# A nanobody against a CopG-type ribbon-helix-helix protein

The target is a ribbon-helix-helix protein with a CopG domain, from an unclassified tailed phage (Caudoviricetes). The sequence shown may be just one domain of it.

Target sequence: MTGIRVYTLLTPGQKAELTALAAKLDRSVSYLIGRAIKDHIGGRARYSSAEATKKVFTRTDKETADRVKAVAAANSVHEWEVVNAAVETYLEAQN

The site is mostly helical. One stretch, from the target's P12 to K24, presents small and nonpolar side chains around the acidic E17. Another contributes E88, L91 and E92, followed by the loop residues Q94 and N95.

The binder is a 113-residue nanobody, numbered sequentially rather than by an antibody scheme.

Starting binder: DVQLQASGGGSVQAGGSLRLSCVASQNISFWDFAGWYRQVPGSQRERVALIDKDKIYYAGSVEGRFTISRDNAKNSIYLQMNNLKPEDSAVYYCRAIAGGAYWGQGTQVTVSS

Predicted complex (target, then binder):
Amino acid sequence: MTGIRVYTLLTPGQKAELTALAAKLDRSVSYLIGRAIKDHIGGRARYSSAEATKKVFTRTDKETADRVKAVAAANSVHEWEVVNAAVETYLEAQN
Amino acid sequence: DVQLQASGGGSVQAGGSLRLSCVASQNISFWDFAGWYRQVPGSQRERVALIDKDKIYYAGSVEGRFTISRDNAKNSIYLQMNNLKPEDSAVYYCRAIAGGAYWGQGTQVTVSS
């Protein structure tokens, strides 16, 4: 798969919930992380890294990767924290 | 579609107990994931206790005090909350991922010191 690799760290609970959703949708965890970035970056601004120990990856296009970088810089946080917040927003919004 | 109904909230003194129930409107024998979350106004929802197939996870702040359980015959999950503390005060929500992703309506838990 081509594209730019982007990673995040998830808590065990985030990882469990995302994995269950991926299975229900017949998609990979990687695909859902990509959707979360595209659809929910910059949404909720709370960045929390506590207990985030499960490293996961996605591949995305340059525009999306650059957007993650820009949001991280604007909020003085790591890129993986931006992705984590996007995933959390995505998970909460599924309903 | 599937509806989740949470109940069992209320007011209790610190050290007390409450039992929350969440009932699904349809058979939940297909549950891949179920759990309890809580939210204090102005904060994002926090994961409290989760069942992921046969694995159970607890937030560190509630481990040893709260117990999640599931009764497939009643299409329900429960949260037994013992030794309650004021910081446990929140609106509690249940979630299920079973053929779709669903949230229940919240039930208020208030623990006074």

All structures and binding effects here are predicted by computation, not measured in a laboratory. Each variant is built on the running best and compared with it.

## The rim of CDR1 and CDR2

The first variant, W31D+D54G, changes a CDR1 and a CDR2 residue, neither in steady contact with the target. It is predicted to bind better and becomes the running best. The new residues make no steady contact either, so any benefit is presumably indirect, perhaps through loop shape, and cannot be assigned to one substitution.

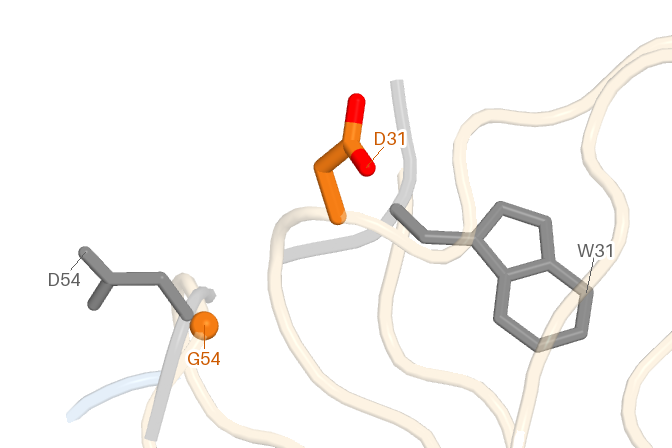
W31D+D54G, with the old binder overlaid on the new pose and no target residue near enough to draw; close-ups show old side chains gray, new ones orange and target residues blue. The close-ups each come from a single predicted structure, whose polar contacts are dashed; some don't hold up in repeat predictions, and the text doesn't count them.

D52Y replaces a CDR2 aspartate that rests against the target's A16. This variant is predicted to bind better, and Y52 is carried forward. The tyrosine covers the target's A16, T19 and A20. Alanines leave a low, nonpolar patch on a helix, which probably suits a flat ring more than a carboxylate that prefers water.

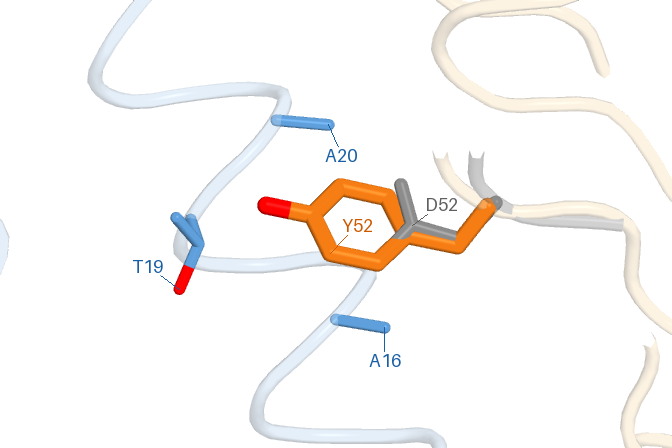
D52Y beside the target's A16, T19 and A20.

Farther along CDR2, Y57I alters a residue lying against the target's P12. Predicted binding is about the same, so Y57 stays. Isoleucine also meets P12, suggesting that this contact needs nonpolar surface more than an aromatic ring.

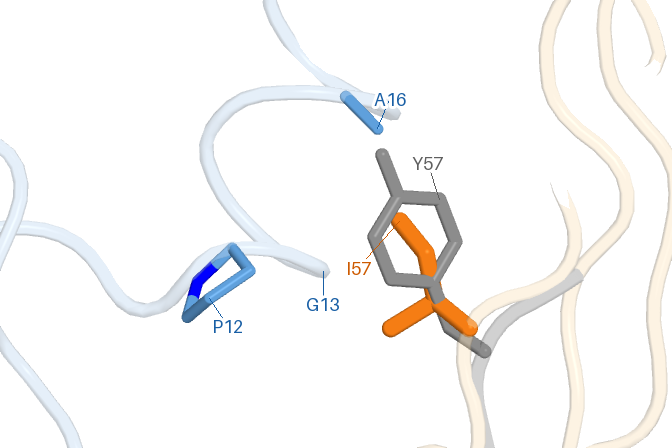
Y57I with the target's P12, G13 and A16.

## The face around the target's E17

F33I+G99P changes the CDR1 phenylalanine covering the target's A16, E17 and A20, and a CDR3 glycine that grazes its K24. The pair is predicted to bind far worse. The pose shifts and I33 reaches only A20, while P99 still grazes K24. The binder's I97 also loses the target's A20, and its W103 stops packing against N95. Either the smaller side chain or a proline-stiffened loop could be responsible.

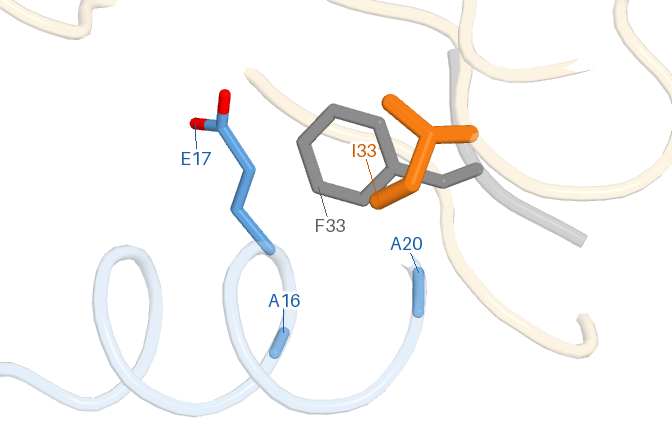
F33I near the target's A16, E17 and A20.

Y57F+R95P removes the hydroxyl from the ring on the target's P12 and replaces an arginine at the base of CDR3. That arginine forms a salt bridge with the target's E17 and hydrogen bonds to the backbone of L91 and Q94. The variant is predicted to bind far worse, and no reliable pose emerges. Since position 57 tolerates isoleucine, suspicion falls on the proline, which can make none of these polar bonds.

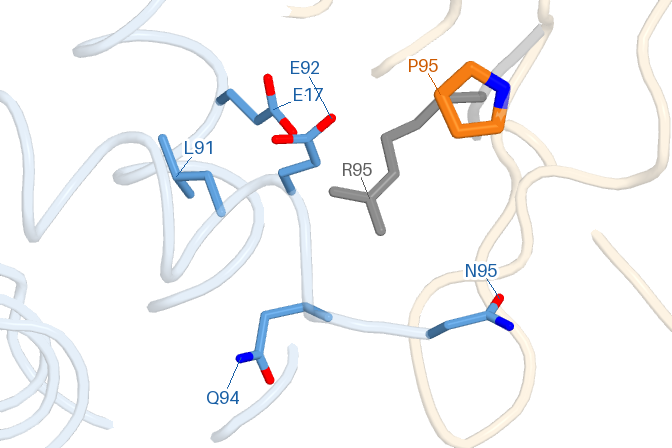
R95P overlaid on the earlier pose, with the target's E17, L91, E92, Q94 and N95.

In F33Y+L50R, the ring over the target's A16, E17 and A20 gains a hydroxyl, and the CDR2 leucine against its G13 becomes arginine. Binding is predicted to be far worse, with the placement uncertain. Both substitutions may push polar groups into closely fitted space.

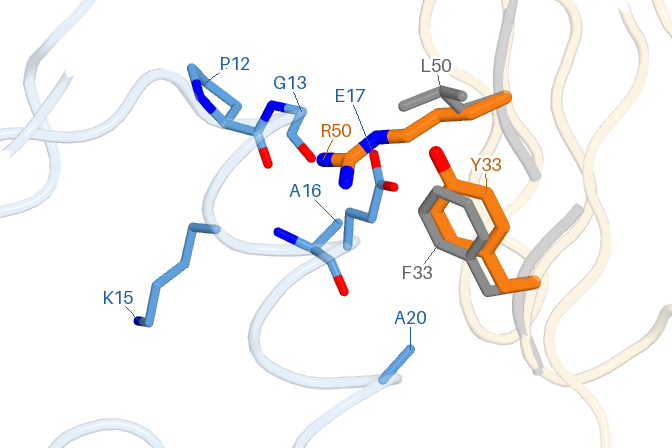
F33Y+L50R set on the earlier pose, around the target's G13, A16, E17 and A20.

F33W+Y102L enlarges the same ring and changes a CDR3 tyrosine that brushes the target's N95. This combination is predicted to bind far worse and yields no dependable complex. The indole may be too large, though Y102L could contribute.

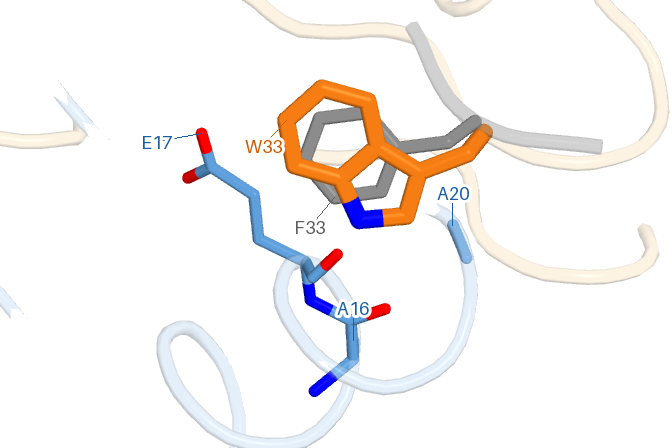
F33W superposed on the earlier pose, by the target's A16, E17 and A20.

F33K+R95N changes two binder residues that meet the target's E17, one by packing and one by a salt bridge. The variant is predicted to bind far worse, without a settled pose. Lysine could in principle pair with E17, but it lacks a flat face, and asparagine has neither arginine's charge nor its reach.

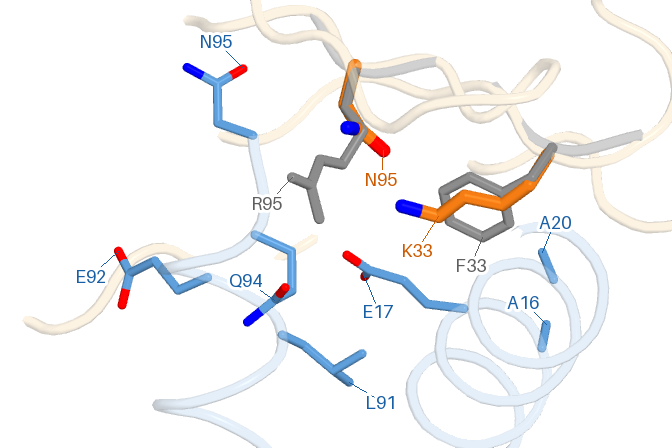
F33K+R95N on the earlier pose, with target residues including A16, E17, A20, L91 and Q94.

F33R+G99Y puts arginine in place of the ring over the target's A16, E17 and A20, and tyrosine in place of the glycine near K24. The pair is predicted to bind far worse, and its position is unresolved. A positive charge near E17 is evidently no guarantee, although bulk at position 99 might also disturb CDR3.

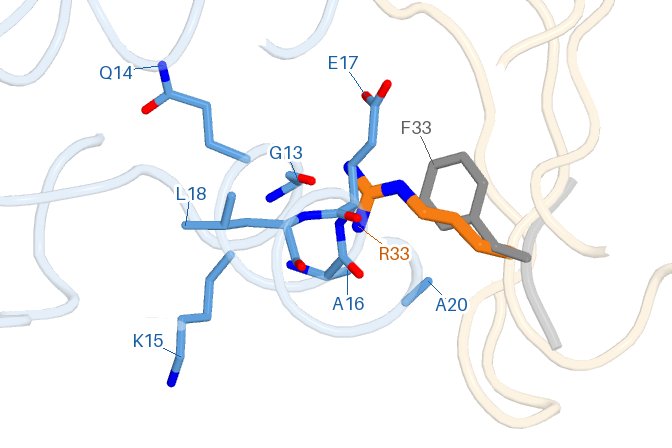
F33R overlaid on the earlier pose, along the target's G13 to L18 and A20.

## The patch around the target's A20 and the base of CDR3

Y52W+I97L changes the tyrosine on the target's A16, T19 and A20, and the CDR3 isoleucine on its A20, L21 and K24. The result is predicted to bind far worse. W52 keeps the tyrosine's partners, but L97 retains only A20. The binder's F33 loses A16, while its G60 gains a backbone hydrogen bond to the target's E51. The thinner packing points toward position 97.

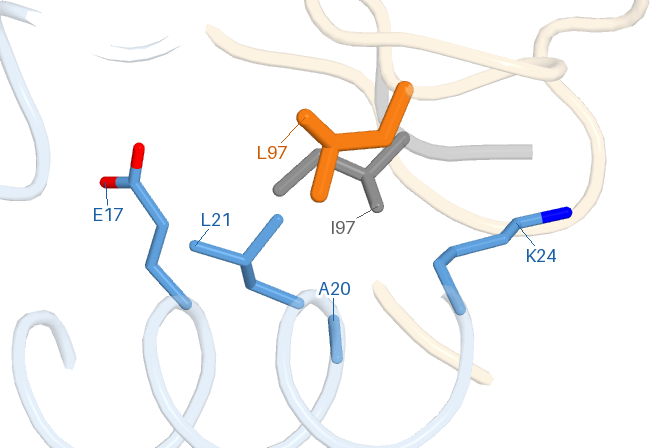
I97L, in the variant with Y52W, facing the target's E17, A20, L21 and K24.

I97L alone tests the contact with the target's A20, L21 and K24. It is predicted to bind far worse, so this substitution is damaging even without Y52W. Leucine holds A20 and L21 but misses K24, and the binder's R45 loses its salt bridge to the target's E92. The two side chains are isomers, so the patch appears to read shape, favoring isoleucine's branch close to the backbone.

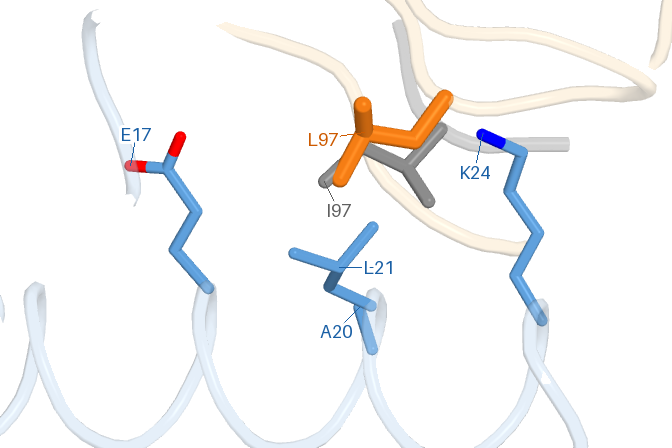
I97L alone, with the target's E17, A20, L21 and K24.

R95N, also alone, replaces the arginine linking the target's E17 to the backbone of L91 and Q94. It is predicted to bind far worse, and no trustworthy pose remains. A short, neutral amide probably cannot tie the two stretches of the site together. This substitution could by itself account for the outcome of F33K+R95N.

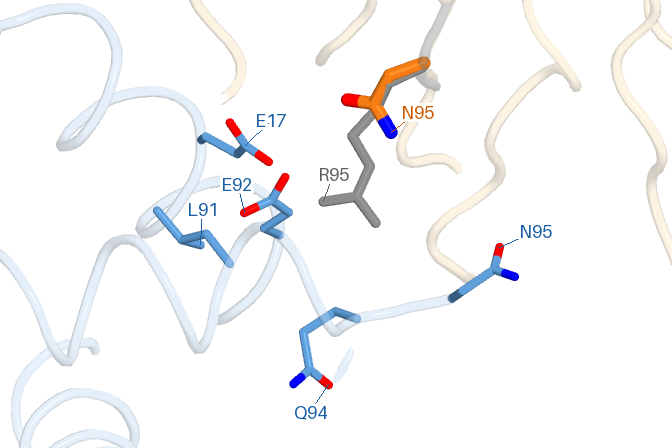
R95N placed on the earlier pose, with the target's E17, L91, E92, Q94 and N95.

## Along CDR2 and CDR3

Y52H+Y102R changes the rings that cover the target's A16, T19 and A20 and brush its N95. This variant is predicted to bind far worse, with no clear docking arrangement. The smaller, more polar histidine may cover the alanines poorly, but its effect cannot be separated from that of the new arginine.

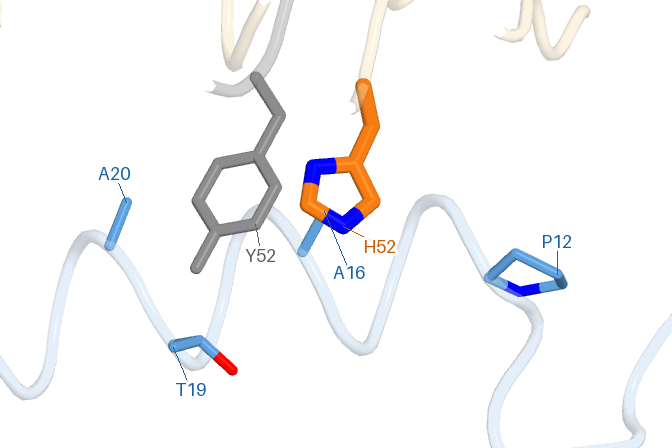
Y52H with the target's P12, A16, T19 and A20.

L50Y+I97W introduces aromatics where the binder meets the target's G13 and its A20, L21 and K24. Binding is predicted to be far worse, and the pose is uncertain. Crowding at either position is plausible.

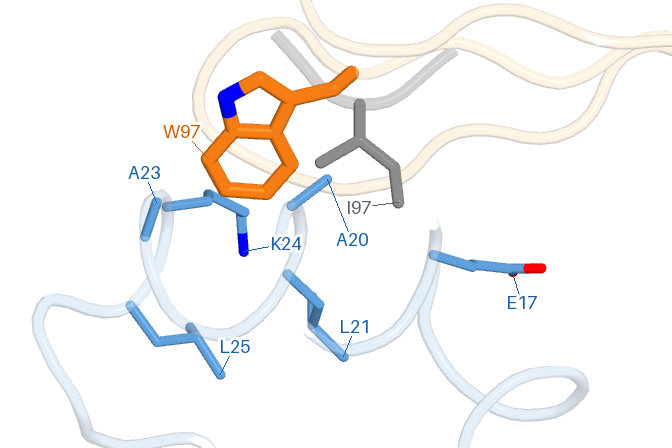
I97W laid over the earlier pose, near the target's A20, L21, K24 and L25.

Y57M+Y102N replaces the tyrosines at the target's P12 and N95. The pair is predicted to bind worse. M57 only skims P12 and A16, and N102 remains marginal at N95. The binder's L50 and W103 lose their packing against G13 and N95, respectively, suggesting that both edges of the interface loosen.

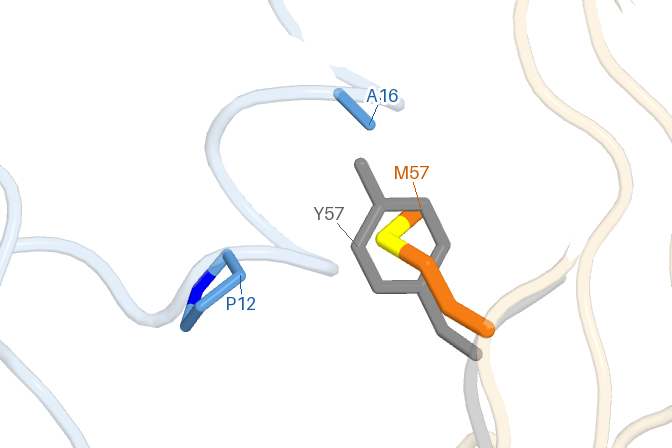
Y57M beside the target's P12 and A16.

L50I+I97Q reshapes the residue on the target's G13 and makes the one on A20, L21 and K24 polar. It is predicted to bind worse. I50 merely grazes G13 and A16, and Q97 finds no steady partner, plausibly because an amide suits this nonpolar patch poorly. The binder's F33, R45 and R95 lose their links to A16, E92 and L91, respectively. New contacts from its Y57 to A16, G60 to E51 and A98 to A20 apparently do not compensate.

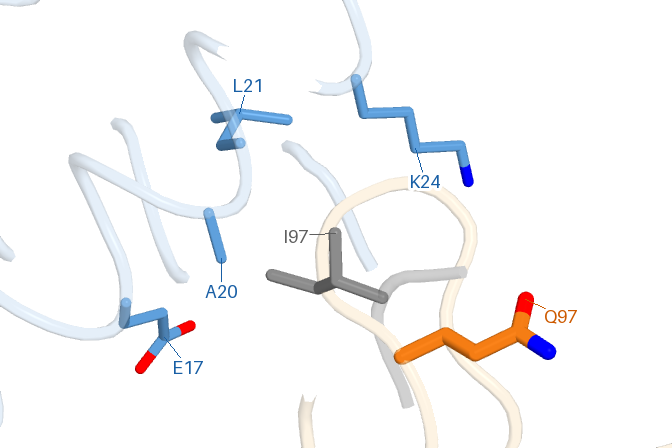
I97Q with the target's E17, A20, L21 and K24.

## Where CDR1 and CDR3 meet the helix

F33L+Y102V puts aliphatic side chains in place of the rings on the target's A16, E17 and A20 and near its N95. The variant is predicted to bind far worse. Both new residues keep the old partners, and the binder's Y57 gains A16, although its R45 loses the salt bridge to E92. These contacts explain little of so large a drop.

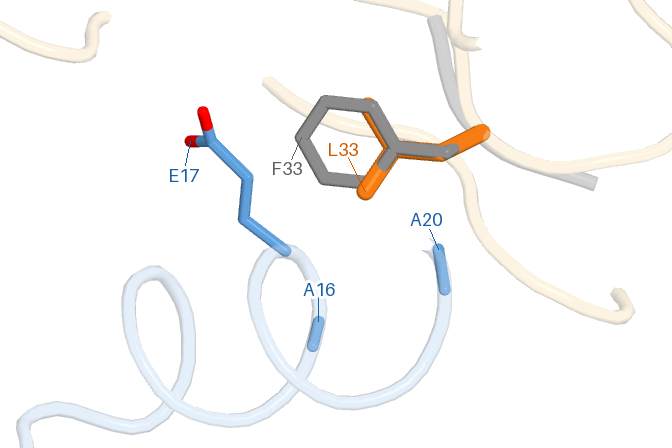
F33L against the target's A16, E17 and A20.

F30N+A98I changes a CDR1 and a CDR3 residue, both without steady target contact. This pair is predicted to bind better and becomes the running best. N30 stays out of contact, while I98 lightly touches the target's K24. The binder's Y57 gains A16, and its Y52 gives up A16 and T19 but keeps A20. Extra nonpolar surface near the lysine's hydrocarbon stem may help, but the contacts do not clearly account for the gain, and neither substitution is isolated.

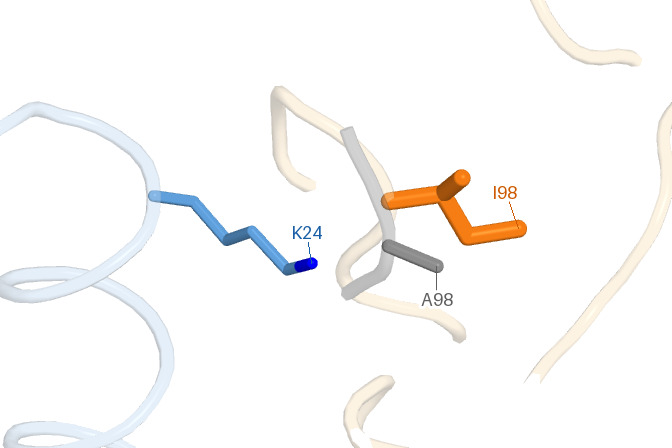
A98I next to the target's K24.

D32S+R95D changes a CDR1 aspartate, which in the running best forms a salt bridge with the target's K24, and the arginine bonded to its E17, L91 and Q94. It is predicted to bind far worse, with no credible pose. Serine gives up one charge pair, and D95 would be expected to repel E17.

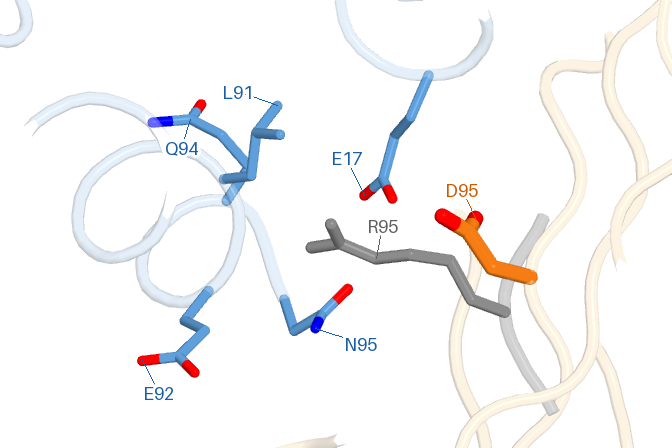
R95D overlaid on the earlier pose, with the target's E17, L91, E92, Q94 and N95.

## The whole interface

The best design carries F30N, W31D, D52Y, D54G and A98I. It is predicted to bind far better than the starting nanobody, with a confidently modelled interface.

Final binder: DVQLQASGGGSVQAGGSLRLSCVASQNISNDDFAGWYRQVPGSQRERVALIYKGKIYYAGSVEGRFTISRDNAKNSIYLQMNNLKPEDSAVYYCRAIIGGAYWGQGTQVTVSS

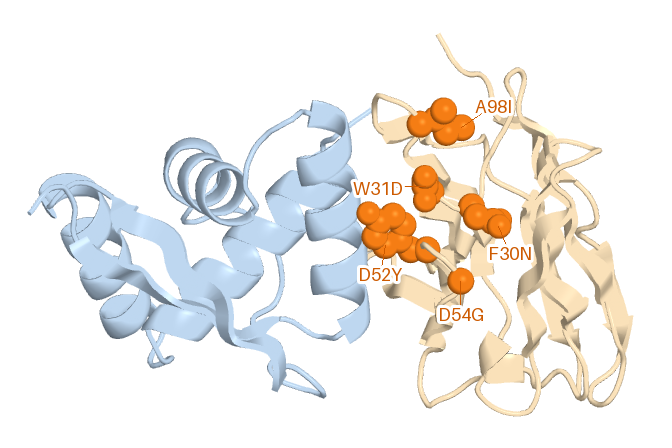
The final complex, with the target pale blue, the binder pale orange and side chains that differ from the start as orange spheres.

The predictions favor a long, positive side chain at binder position 95, where arginine joins the target's E17 to the backbone of L91 and Q94. They favor isoleucine at 97, against A20, L21 and K24, and tyrosine over aspartate at 52, beside A20. Position 57 accepts either tyrosine or isoleucine against P12. The binder's F33, L50 and Y102 appear worth keeping, although each is changed only alongside another substitution.

Around this core, the modelled complex pairs the binder's D32 with the target's K24. Framework residues, never varied, complete the interface: Y37 bonds to E17, R47 pairs with E17 and E88, R45 pairs with E92, and W103 meets E92 and N95.

The predictions argue against shortening or neutralizing R95, altering the shape of I97, and trading F33 for a smaller, larger or charged residue. They leave more room at the rim, where the paired substitutions at 31 and 54 and at 30 and 98 improve predicted binding with little direct contact.